Nanobody substitutions against an ArsR family regulator

The target is a bacterial transcriptional regulator of the ArsR family. The binding site is mostly helical, with adjoining loops and a short stretch of strand. The binder is a 125-residue nanobody (VHH).

Target sequence: MLNPNNKTHVIRSVMKAIYNLSDEENYSVYDAEDIASYLGLKQKIVDETIAILWDAGFLVECMTREDDGAATYCLTDRAIDLVEMG

Starting nanobody: QVQLVESGGGSVQAGGSLRLSCAASGTTSSIVYYGWFRQAPGKEREGVAALIVSVSVEYYADSVKGRFTVSLDNAKNTVYLQMNSLKPEDTALYYCAAATGTYDSSSSRNDFEYWGQGTQVTVSA

Folding the sequences together gives this model.
Amino acid sequence: MLNPNNKTHVIRSVMKAIYNLSDEENYSVYDAEDIASYLGLKQKIVDETIAILWDAGFLVECMTREDDGAATYCLTDRAIDLVEMG
Amino acid sequence: QVQLVESGGGSVQAGGSLRLSCAASGTTSSIVYYGWFRQAPGKEREGVAALIVSVSVEYYADSVKGRFTVSLDNAKNTVYLQMNSLKPEDTALYYCAAATGTYDSSSSRNDFEYWGQGTQVTVSA
Repeated sequence: MLNPNNKTHVIRSVMKAIYNLSDEENYSVYDAEDIASYLGLKQKIVDETIAILWDAGFLVECMTREDDGAATYCLTDRAIDLVEMG
Repeated sequence: QVQLVESGGGSVQAGGSLRLSCAASGTTSSIVYYGWFRQAPGKEREGVAALIVSVSVEYYADSVKGRFTVSLDNAKNTVYLQMNSLKPEDTALYYCAAATGTYDSSSSRNDFEYWGQGTQVTVSA
């Protein structure tokens, strides 16, 4: 059960979610709203966490969806290494 | 413009503890992420622990979870690896590594920009 007040747990969970939602070629069609739904977290919590991960060099914009223009997120190699470490 | 110097390695019996230190100098305010790695003879270098500086989020290899703890003293620009319940399998040369700035897509995967010389840890049965 995710505790949104536990920042460490939220950060790890968002990275893991992006990892799990990406395909084998590190390609994702899932935006911040999709990530929030996947984790059962409020949108604001996920948006703040994405900003932290972006600033630390763990995320890149993967694509812009054609139907709604939403940006999707993929992990950088640094982030993949962390998630796969354990 | 970052230099990393490890210390604290040594020999210990199984079940013992050691604390490794990694002192960073130079443009340390640009460091966003530290890692601890190890390499045993005849094996590939493997990640042991990592720390995201801005939020102090820690990651550990499964083989060391619950036994090792990474921490950072920002005032001293020193990252630590506390190693408890040491096993002979933990014997290796341990390296500190650091990465700066935001992701650069031209970099090869798994590259840290800065590495220390390493410090030897030997755990006897």

All structures and outcomes here are computed rather than measured, with each effect judged at the predicted interface. Numbering runs sequentially along each chain and follows no antibody scheme. Residues belong to the nanobody unless marked as the target's.

At the start, CDR2 lies against the helix carrying target Thr8, Ile11, Arg12 and Met15. Tyr33 of CDR1 rests on target Phe58 and Leu82, while CDR3 reaches target Gly57, Thr76, Asp81 and Glu84. Each design is built on, and compared with, the best one so far, called the template.

Design 1. What does Y59I, in CDR2, do? Result: The substitution is predicted to be deleterious, and the template stays. Tyr59 packs against target Arg12, Met15 and Leu82, but with isoleucine no reliable binding pose emerges. A flat aromatic ring probably covers this patch better than a shorter, branched side chain.

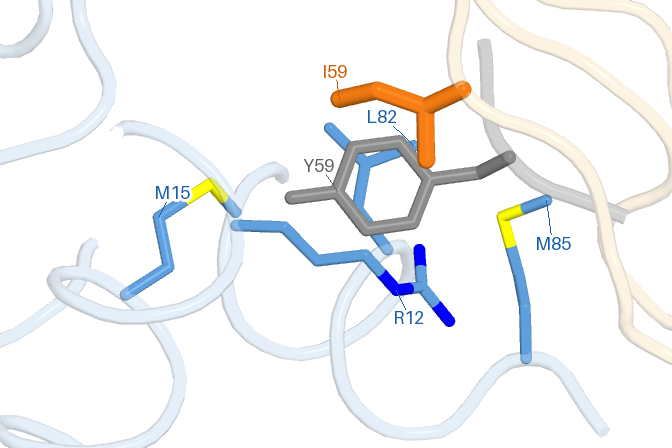
Y59I beside target Arg12, Met15, Leu82 and Met85, with the old side chain gray, the new one orange and target residues blue. Throughout, dashed lines are the polar contacts of just the one model drawn; the description keeps to bonds found in a majority of the models.

Design 2. How does V32T + T102R, in CDR1 and CDR3, fare? Result: The pair is predicted to be neutral and is not kept. Thr32 rests on target Ala56, which valine only grazes. Arg102 finds no lasting partner, giving up threonine's faint contact with target Trp54, Asp55 and Gly57, and Tyr103 leaves target Gly57. These small gains and losses may cancel.

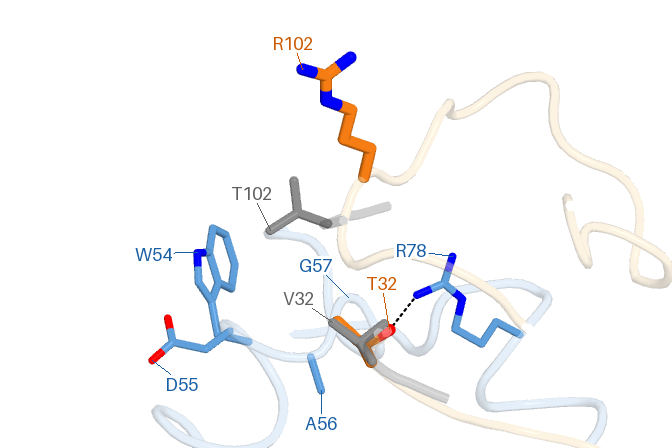
V32T + T102R with target Trp54, Asp55, Ala56, Gly57 and Arg78.

Design 3. What follows from S30D + Y34F in CDR1 with A99G + N110E in CDR3? Result: Computed binding goes down sharply, so the template stands. The variant cannot be placed with confidence. In the template, Ser30 and Tyr34 have no steady contact, while Ala99 brushes target Arg78 and Asn110 brushes target Asp81. Glutamate could repel that aspartate and glycine could loosen the loop, but neither is tested alone.

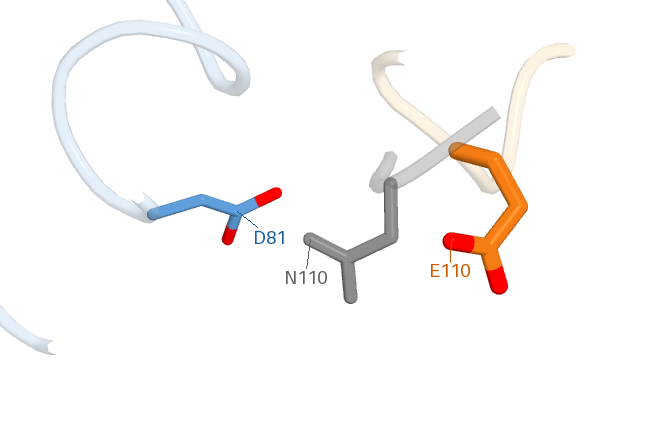
N110E near target Asp81, with the variant laid onto the template's pose.

Design 4. What about I52F + E58W in CDR2 with Y103G + R109Y in CDR3? Result: The set is predicted to be strongly deleterious and is dropped. No dependable pose remains. In the template, Ile52 packs on target Phe58, Glu58 makes a backbone hydrogen bond with target Arg12, Tyr103 covers target Gly57 and Thr76, and Arg109 forms salt bridges with target Asp81 and Glu84. Crowding in CDR2 or lost anchors in CDR3 could be responsible.

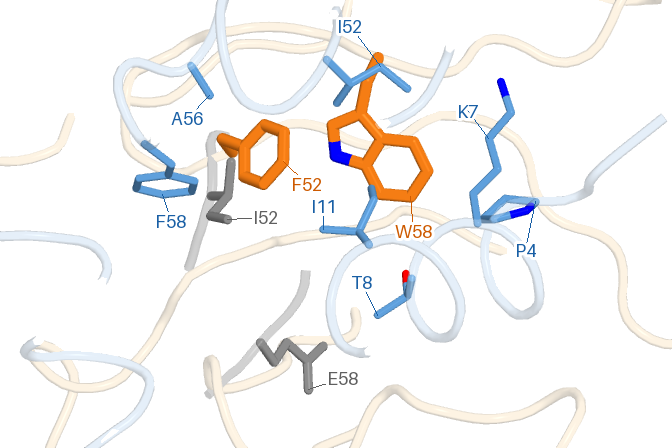
I52F + E58W among target Lys7, Thr8, Ile11, Ile52, Ala56 and Phe58.

Design 5. Does V53A, in CDR2, change anything? Result: Computed binding holds about level, and the template is unchanged. Neither valine nor alanine is in steady contact with the target, which probably explains why trimming this side chain matters so little.

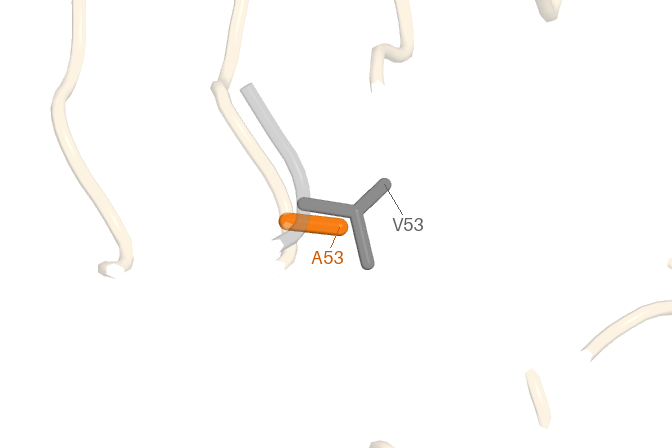
V53A, with no target residue near enough to be drawn.

Design 6. What is the effect of Y33H + I52L + R109I + N110D, across all three CDRs? Result: The combination is predicted to be neutral and is not adopted. The nanobody takes a different pose. Positions 33 and 52 give up target Phe58, Arg109's salt bridges vanish, and Leu52 only skims target Ser13 and Leu39. These contacts do not explain the even outcome, which says little about tolerance in the original pose.

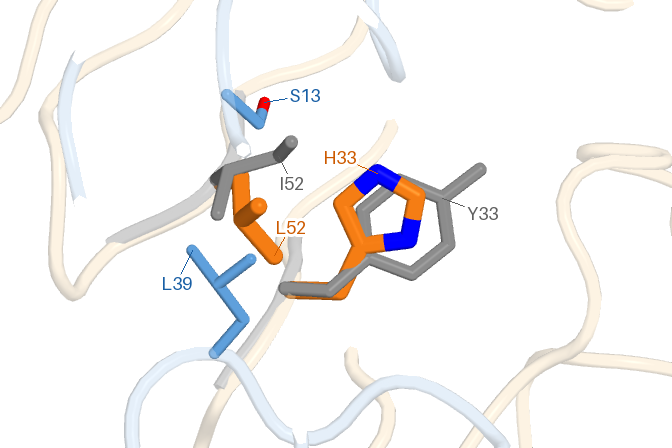
I52L + Y33H with target Ser13 and Leu39, the old binder laid onto the new pose.

Design 7. How does Y33E + V53A + T102R + S107T, also spanning the three CDRs, compare? Result: It is predicted to be beneficial and becomes the template. Glu33 gives up target Leu82 but still packs on target Phe58, and its carboxylate forms a salt bridge with target Arg78. Arg102 now hydrogen-bonds to the backbone of target Trp54 and Leu59, Thr107 brushes target Asp77 and Arg78, and Phe112 settles against that arginine. Ala53 still touches nothing. The new charge pair is a plausible contributor, though it is not isolated.

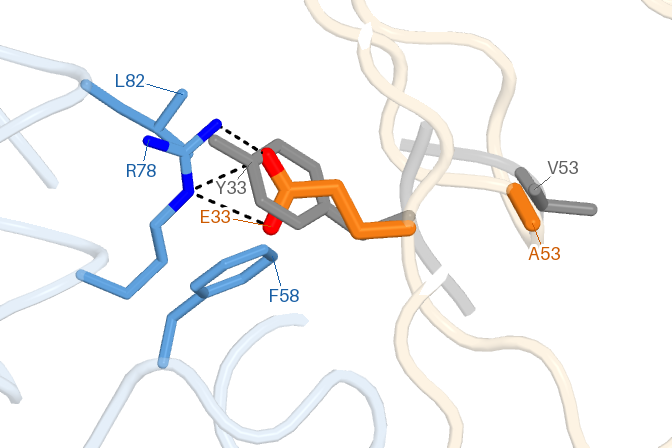
Y33E + V53A with target Phe58, Arg78 and Leu82.

Design 8. What happens with E33T in CDR1 and S105T + S108T + R109I in CDR3? Result: Computed binding goes down, and design 7 remains the template. Thr33 packs on target Leu82 but cannot form a salt bridge to target Arg78, and Ile109 loses arginine's salt bridge to target Asp81. Neither CDR3 threonine holds a contact. Ala99 and Thr100 engage target Arg78 as Phe112 leaves it, which apparently does not make up for the lost charge pairs.

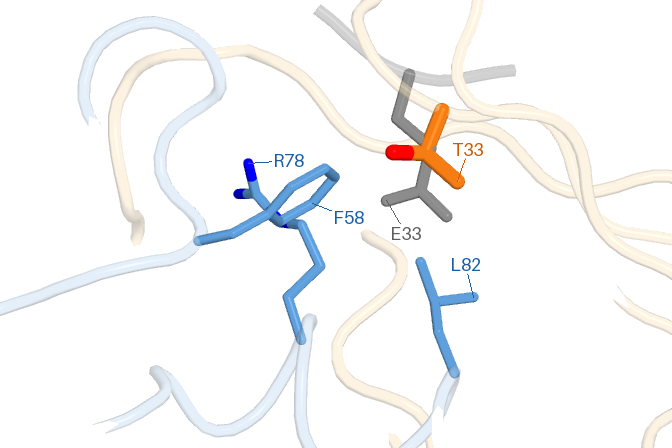
E33T with target Phe58, Arg78 and Leu82.

Design 9. What does S108N + N110K, in CDR3, bring? Result: Computed binding goes up, making this the template. Ser108 only grazes target Asp81, whereas Asn108 hydrogen-bonds to both the side chain and backbone of target Asp77. Lys110 packs on the same aspartate, where asparagine had no partner. An amide donor and a positive charge both suit an acidic residue, so either may help. Ser105 also gains target Trp54 and Glu61, and framework Ala61 meets target Met85, although Arg109 loosens its hold on target Asp81.

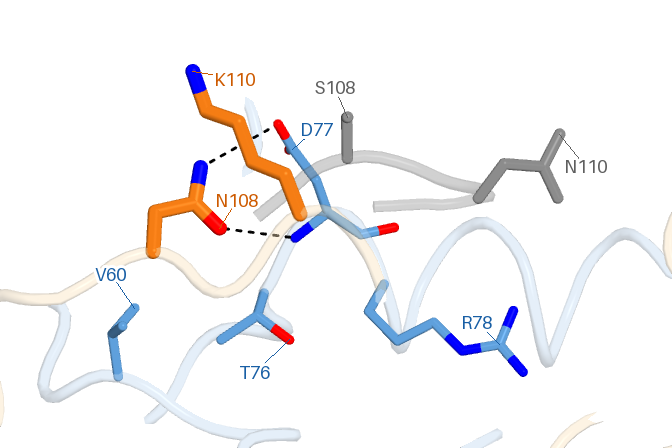
S108N + N110K with target Val60, Thr76, Asp77 and Arg78, the old binder laid onto the new pose.

Design 10. How does T107S + N108D, in CDR3, turn out? Result: The pair is predicted to be deleterious, and design 9 is retained. Position 107 makes only glancing contact either way. Asp108 loses the hydrogen bonds to target Asp77, and the contacts just gained by Ser105 and Ala61 disappear. Aspartate has nearly asparagine's shape, so the likely trouble is an acid, lacking the amide donor, facing another acid.

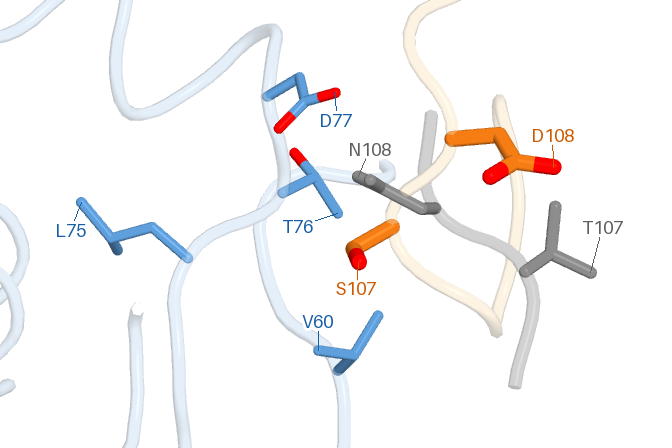
N108D + T107S with target Val60, Leu75, Thr76 and Asp77.

Design 11. What comes of S54G + V55T + Y59F in CDR2 with F112I in CDR3? Result: Computed binding goes down steeply, and none of these is carried forward. Gly54 makes no contact, and polar Thr55 gives up valine's packing on target Ile11 and Ile52. Phe59 keeps target Met15 and Leu82 but not Arg12, while Ile112 still meets target Arg78. Ser105 and Ala61 again lose their partners. Thinner hydrophobic packing may contribute, but the group hides which substitution matters.

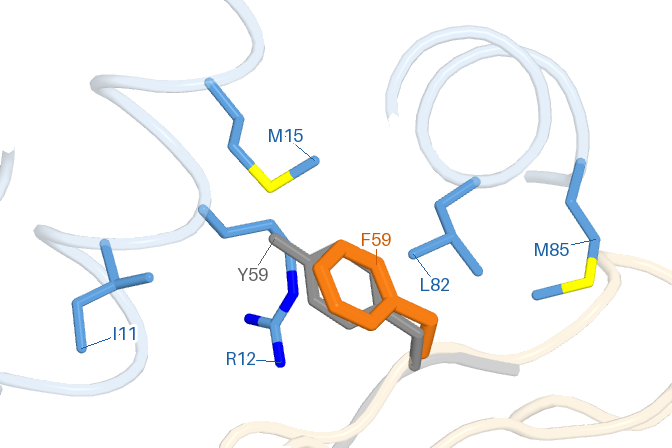
Y59F with target Ile11, Arg12, Met15, Leu82 and Met85.

Design 12. What does Y59F do on its own? Result: This substitution is predicted to be beneficial and joins the template. Phe59 keeps tyrosine's packing on target Arg12, Met15 and Leu82 and adds target Phe58, although Val55 slips off target Ile11. Together with Y59I, this suggests that the largely nonpolar patch favors a ring and has no need of the hydroxyl. The loss in design 11 therefore probably comes from the accompanying substitutions.

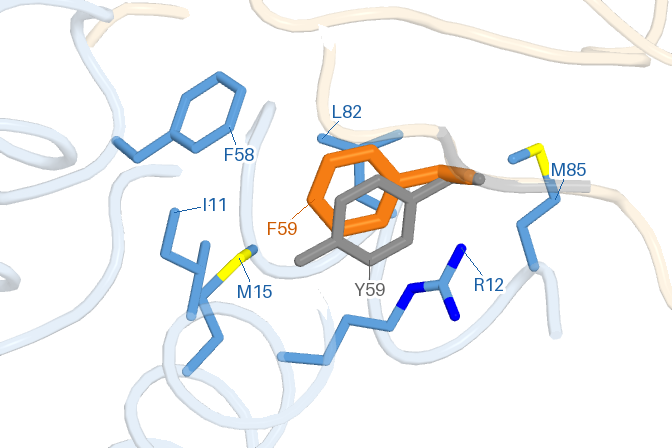
Y59F with target Ile11, Arg12, Met15, Phe58, Leu82 and Met85.

Design 13. What about V57A + E58T in CDR2 with D104A + S105G in CDR3? Result: Computed binding goes up, and the whole set enters the template. Ala57 keeps target Thr8 but releases target Ile11. Thr58 retains the backbone hydrogen bond with target Arg12 and adds one through its side chain. Ala104 packs on target Asp55, which the like-charged aspartate does not steadily touch, while Gly105 trades packing on target Trp54 for a light brush. The added hydrogen bond and the removal of an acid may both help.

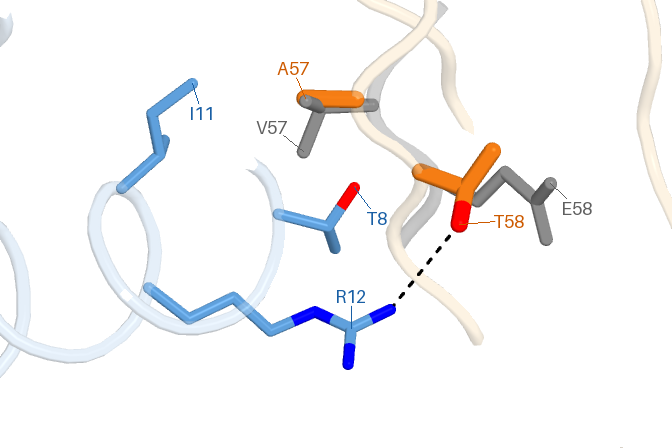
V57A + E58T with target Thr8, Ile11 and Arg12.

Design 14. How does A57I in CDR2 with G105S + N108F + F112Y in CDR3 perform? Result: The prediction is strongly deleterious, so design 13 stays the template. No trustworthy pose is found. Every substitution adds bulk, at positions facing target Thr8, Trp54, Asp77 and Arg78, respectively. Phenylalanine also cannot supply Asn108's side-chain hydrogen bonds to target Asp77, one possible cause among several.

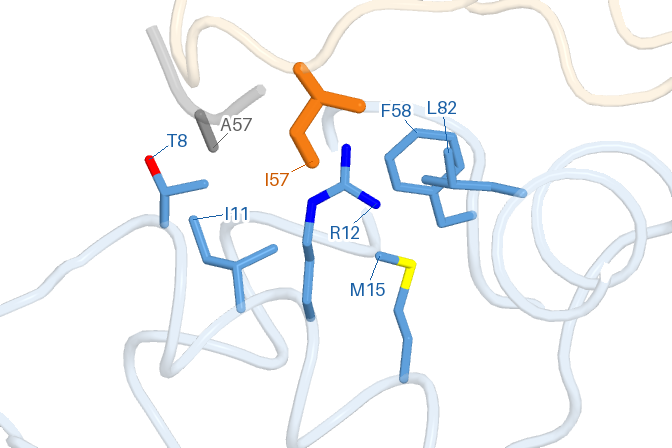
A57I with target Thr8, Ile11, Arg12, Met15, Phe58 and Leu82.

Design 15. What follows from V32I + E33I + A57G + T107M, across the three CDRs? Result: Computed binding goes down heavily, and the variant is set aside. Its placement is again uncertain. Isoleucine cannot replace Glu33's salt bridge to target Arg78, and glycine lacks the methyl group that Ala57 rests on target Thr8. Larger residues at 32 and 107 might also crowd target Ala56, Val60 and Thr76.

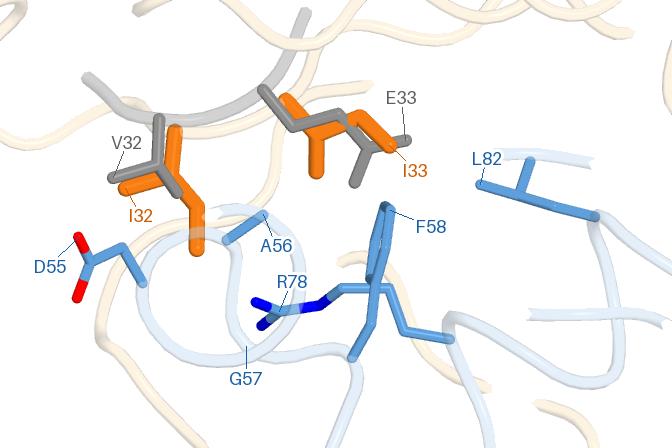
E33I + V32I with target Asp55, Ala56, Gly57, Phe58, Arg78 and Leu82.

Design 16. What is the effect of I52V + A57I in CDR2 with G105A + F112E in CDR3? Result: The set is predicted to be strongly deleterious, leaving the template as it is. Val52 keeps target Phe58, Ile57 spreads over target Thr8, Ile11 and Arg12, Ala105 touches little, and Glu112 forms a salt bridge with target Arg78. However, the pose shifts. Glu33 and Phe59 come off target Phe58, and Thr58 loses its side-chain bond to target Arg12. The new contacts seem to come at the expense of more useful ones.

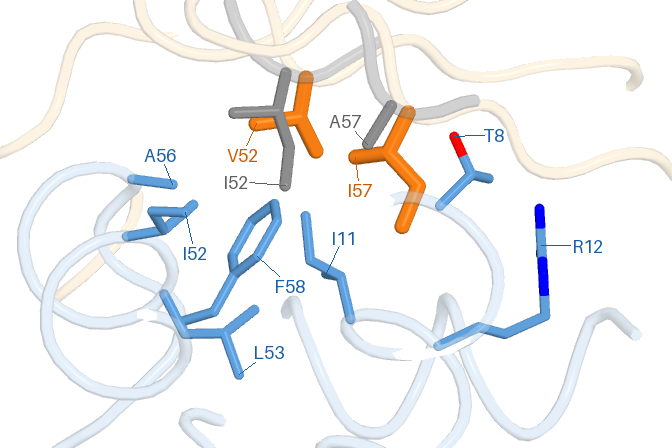
I52V + A57I with target Thr8, Ile11, Arg12, Ile52, Ala56 and Phe58.

Design 17. What does G105M + R109N, in CDR3, do? Result: Computed binding goes down markedly, and the pair is not kept. In this template, Arg109 packs on target Gly57, Thr76 and Arg78, despite the like charge, and hydrogen-bonds to the backbone of target Ala56, Asp77 and Arg78. Neither Asn109 nor Met105 holds any steady contact. Ala104 also leaves target Asp55, and Asn108 loses its bonds to target Asp77. Losing arginine's reach or adding bulk at 105 could dislodge the loop.

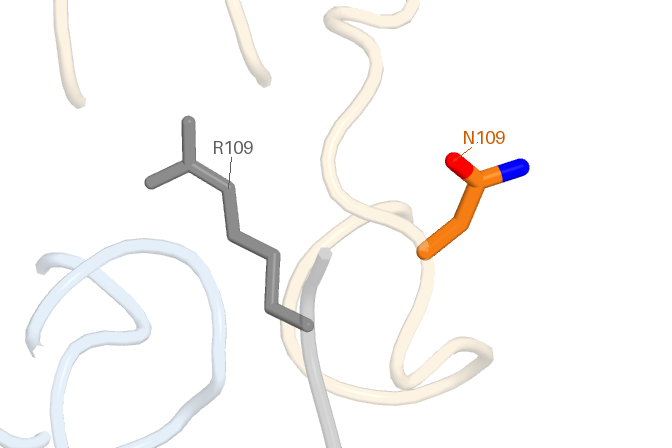
R109N, with the old binder laid onto the new pose and no target residue near enough to be drawn.

The best overall is design 13, which carries Y33E + V53A + V57A + E58T + Y59F + T102R + D104A + S105G + T107's substitution S107T + S108N + N110K. It is predicted to bind far better than the starting nanobody, and its interface is modelled with confidence.

Final nanobody: QVQLVESGGGSVQAGGSLRLSCAASGTTSSIVEYGWFRQAPGKEREGVAALIASVSATFYADSVKGRFTVSLDNAKNTVYLQMNSLKPEDTALYYCAAATGRYAGSTNRKDFEYWGQGTQVTVSA

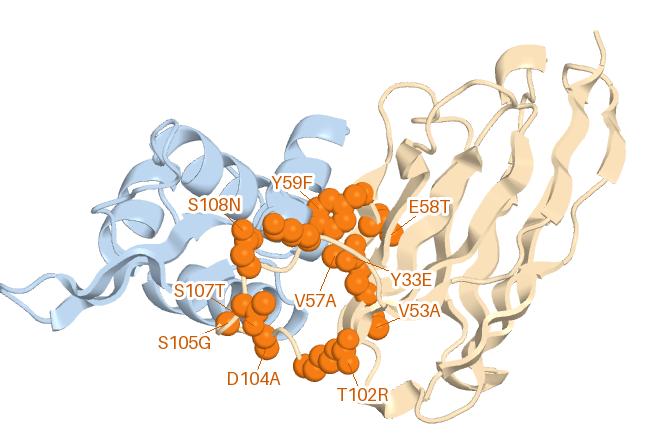
The whole final complex, with the target pale blue, the binder pale orange and side chains that differ from the start as orange spheres.

What does this target want from a binder? The predictions favor an aromatic ring at position 59, phenylalanine ahead of tyrosine, against target Arg12, Met15, Phe58 and Leu82. This is the clearest lesson, since it rests on single substitutions. Nearby, the best design uses hydrophobic Ile52 and Val55, small Ala57, and Thr58 as a hydrogen-bond partner for target Arg12. Framework Ala61, Asp62 and Lys65 hold target Met85 and Gly86.

On the polar side, the predictions favor an acid at 33 and a ring at 112 for target Arg78, an amide at 108 and lysine at 110 for target Asp77, and a long arginine at 109. Small, uncharged residues suit 104 and 105. These preferences come from grouped substitutions and are less certain.

The predictions disfavor isoleucine at 59 and, more tentatively, an acid at 108, isoleucine at 57, added bulk at 105, and the loss of Glu33, Arg109 or Phe112 in this pose. They reward new contacts most consistently when the packing around target Phe58 survives.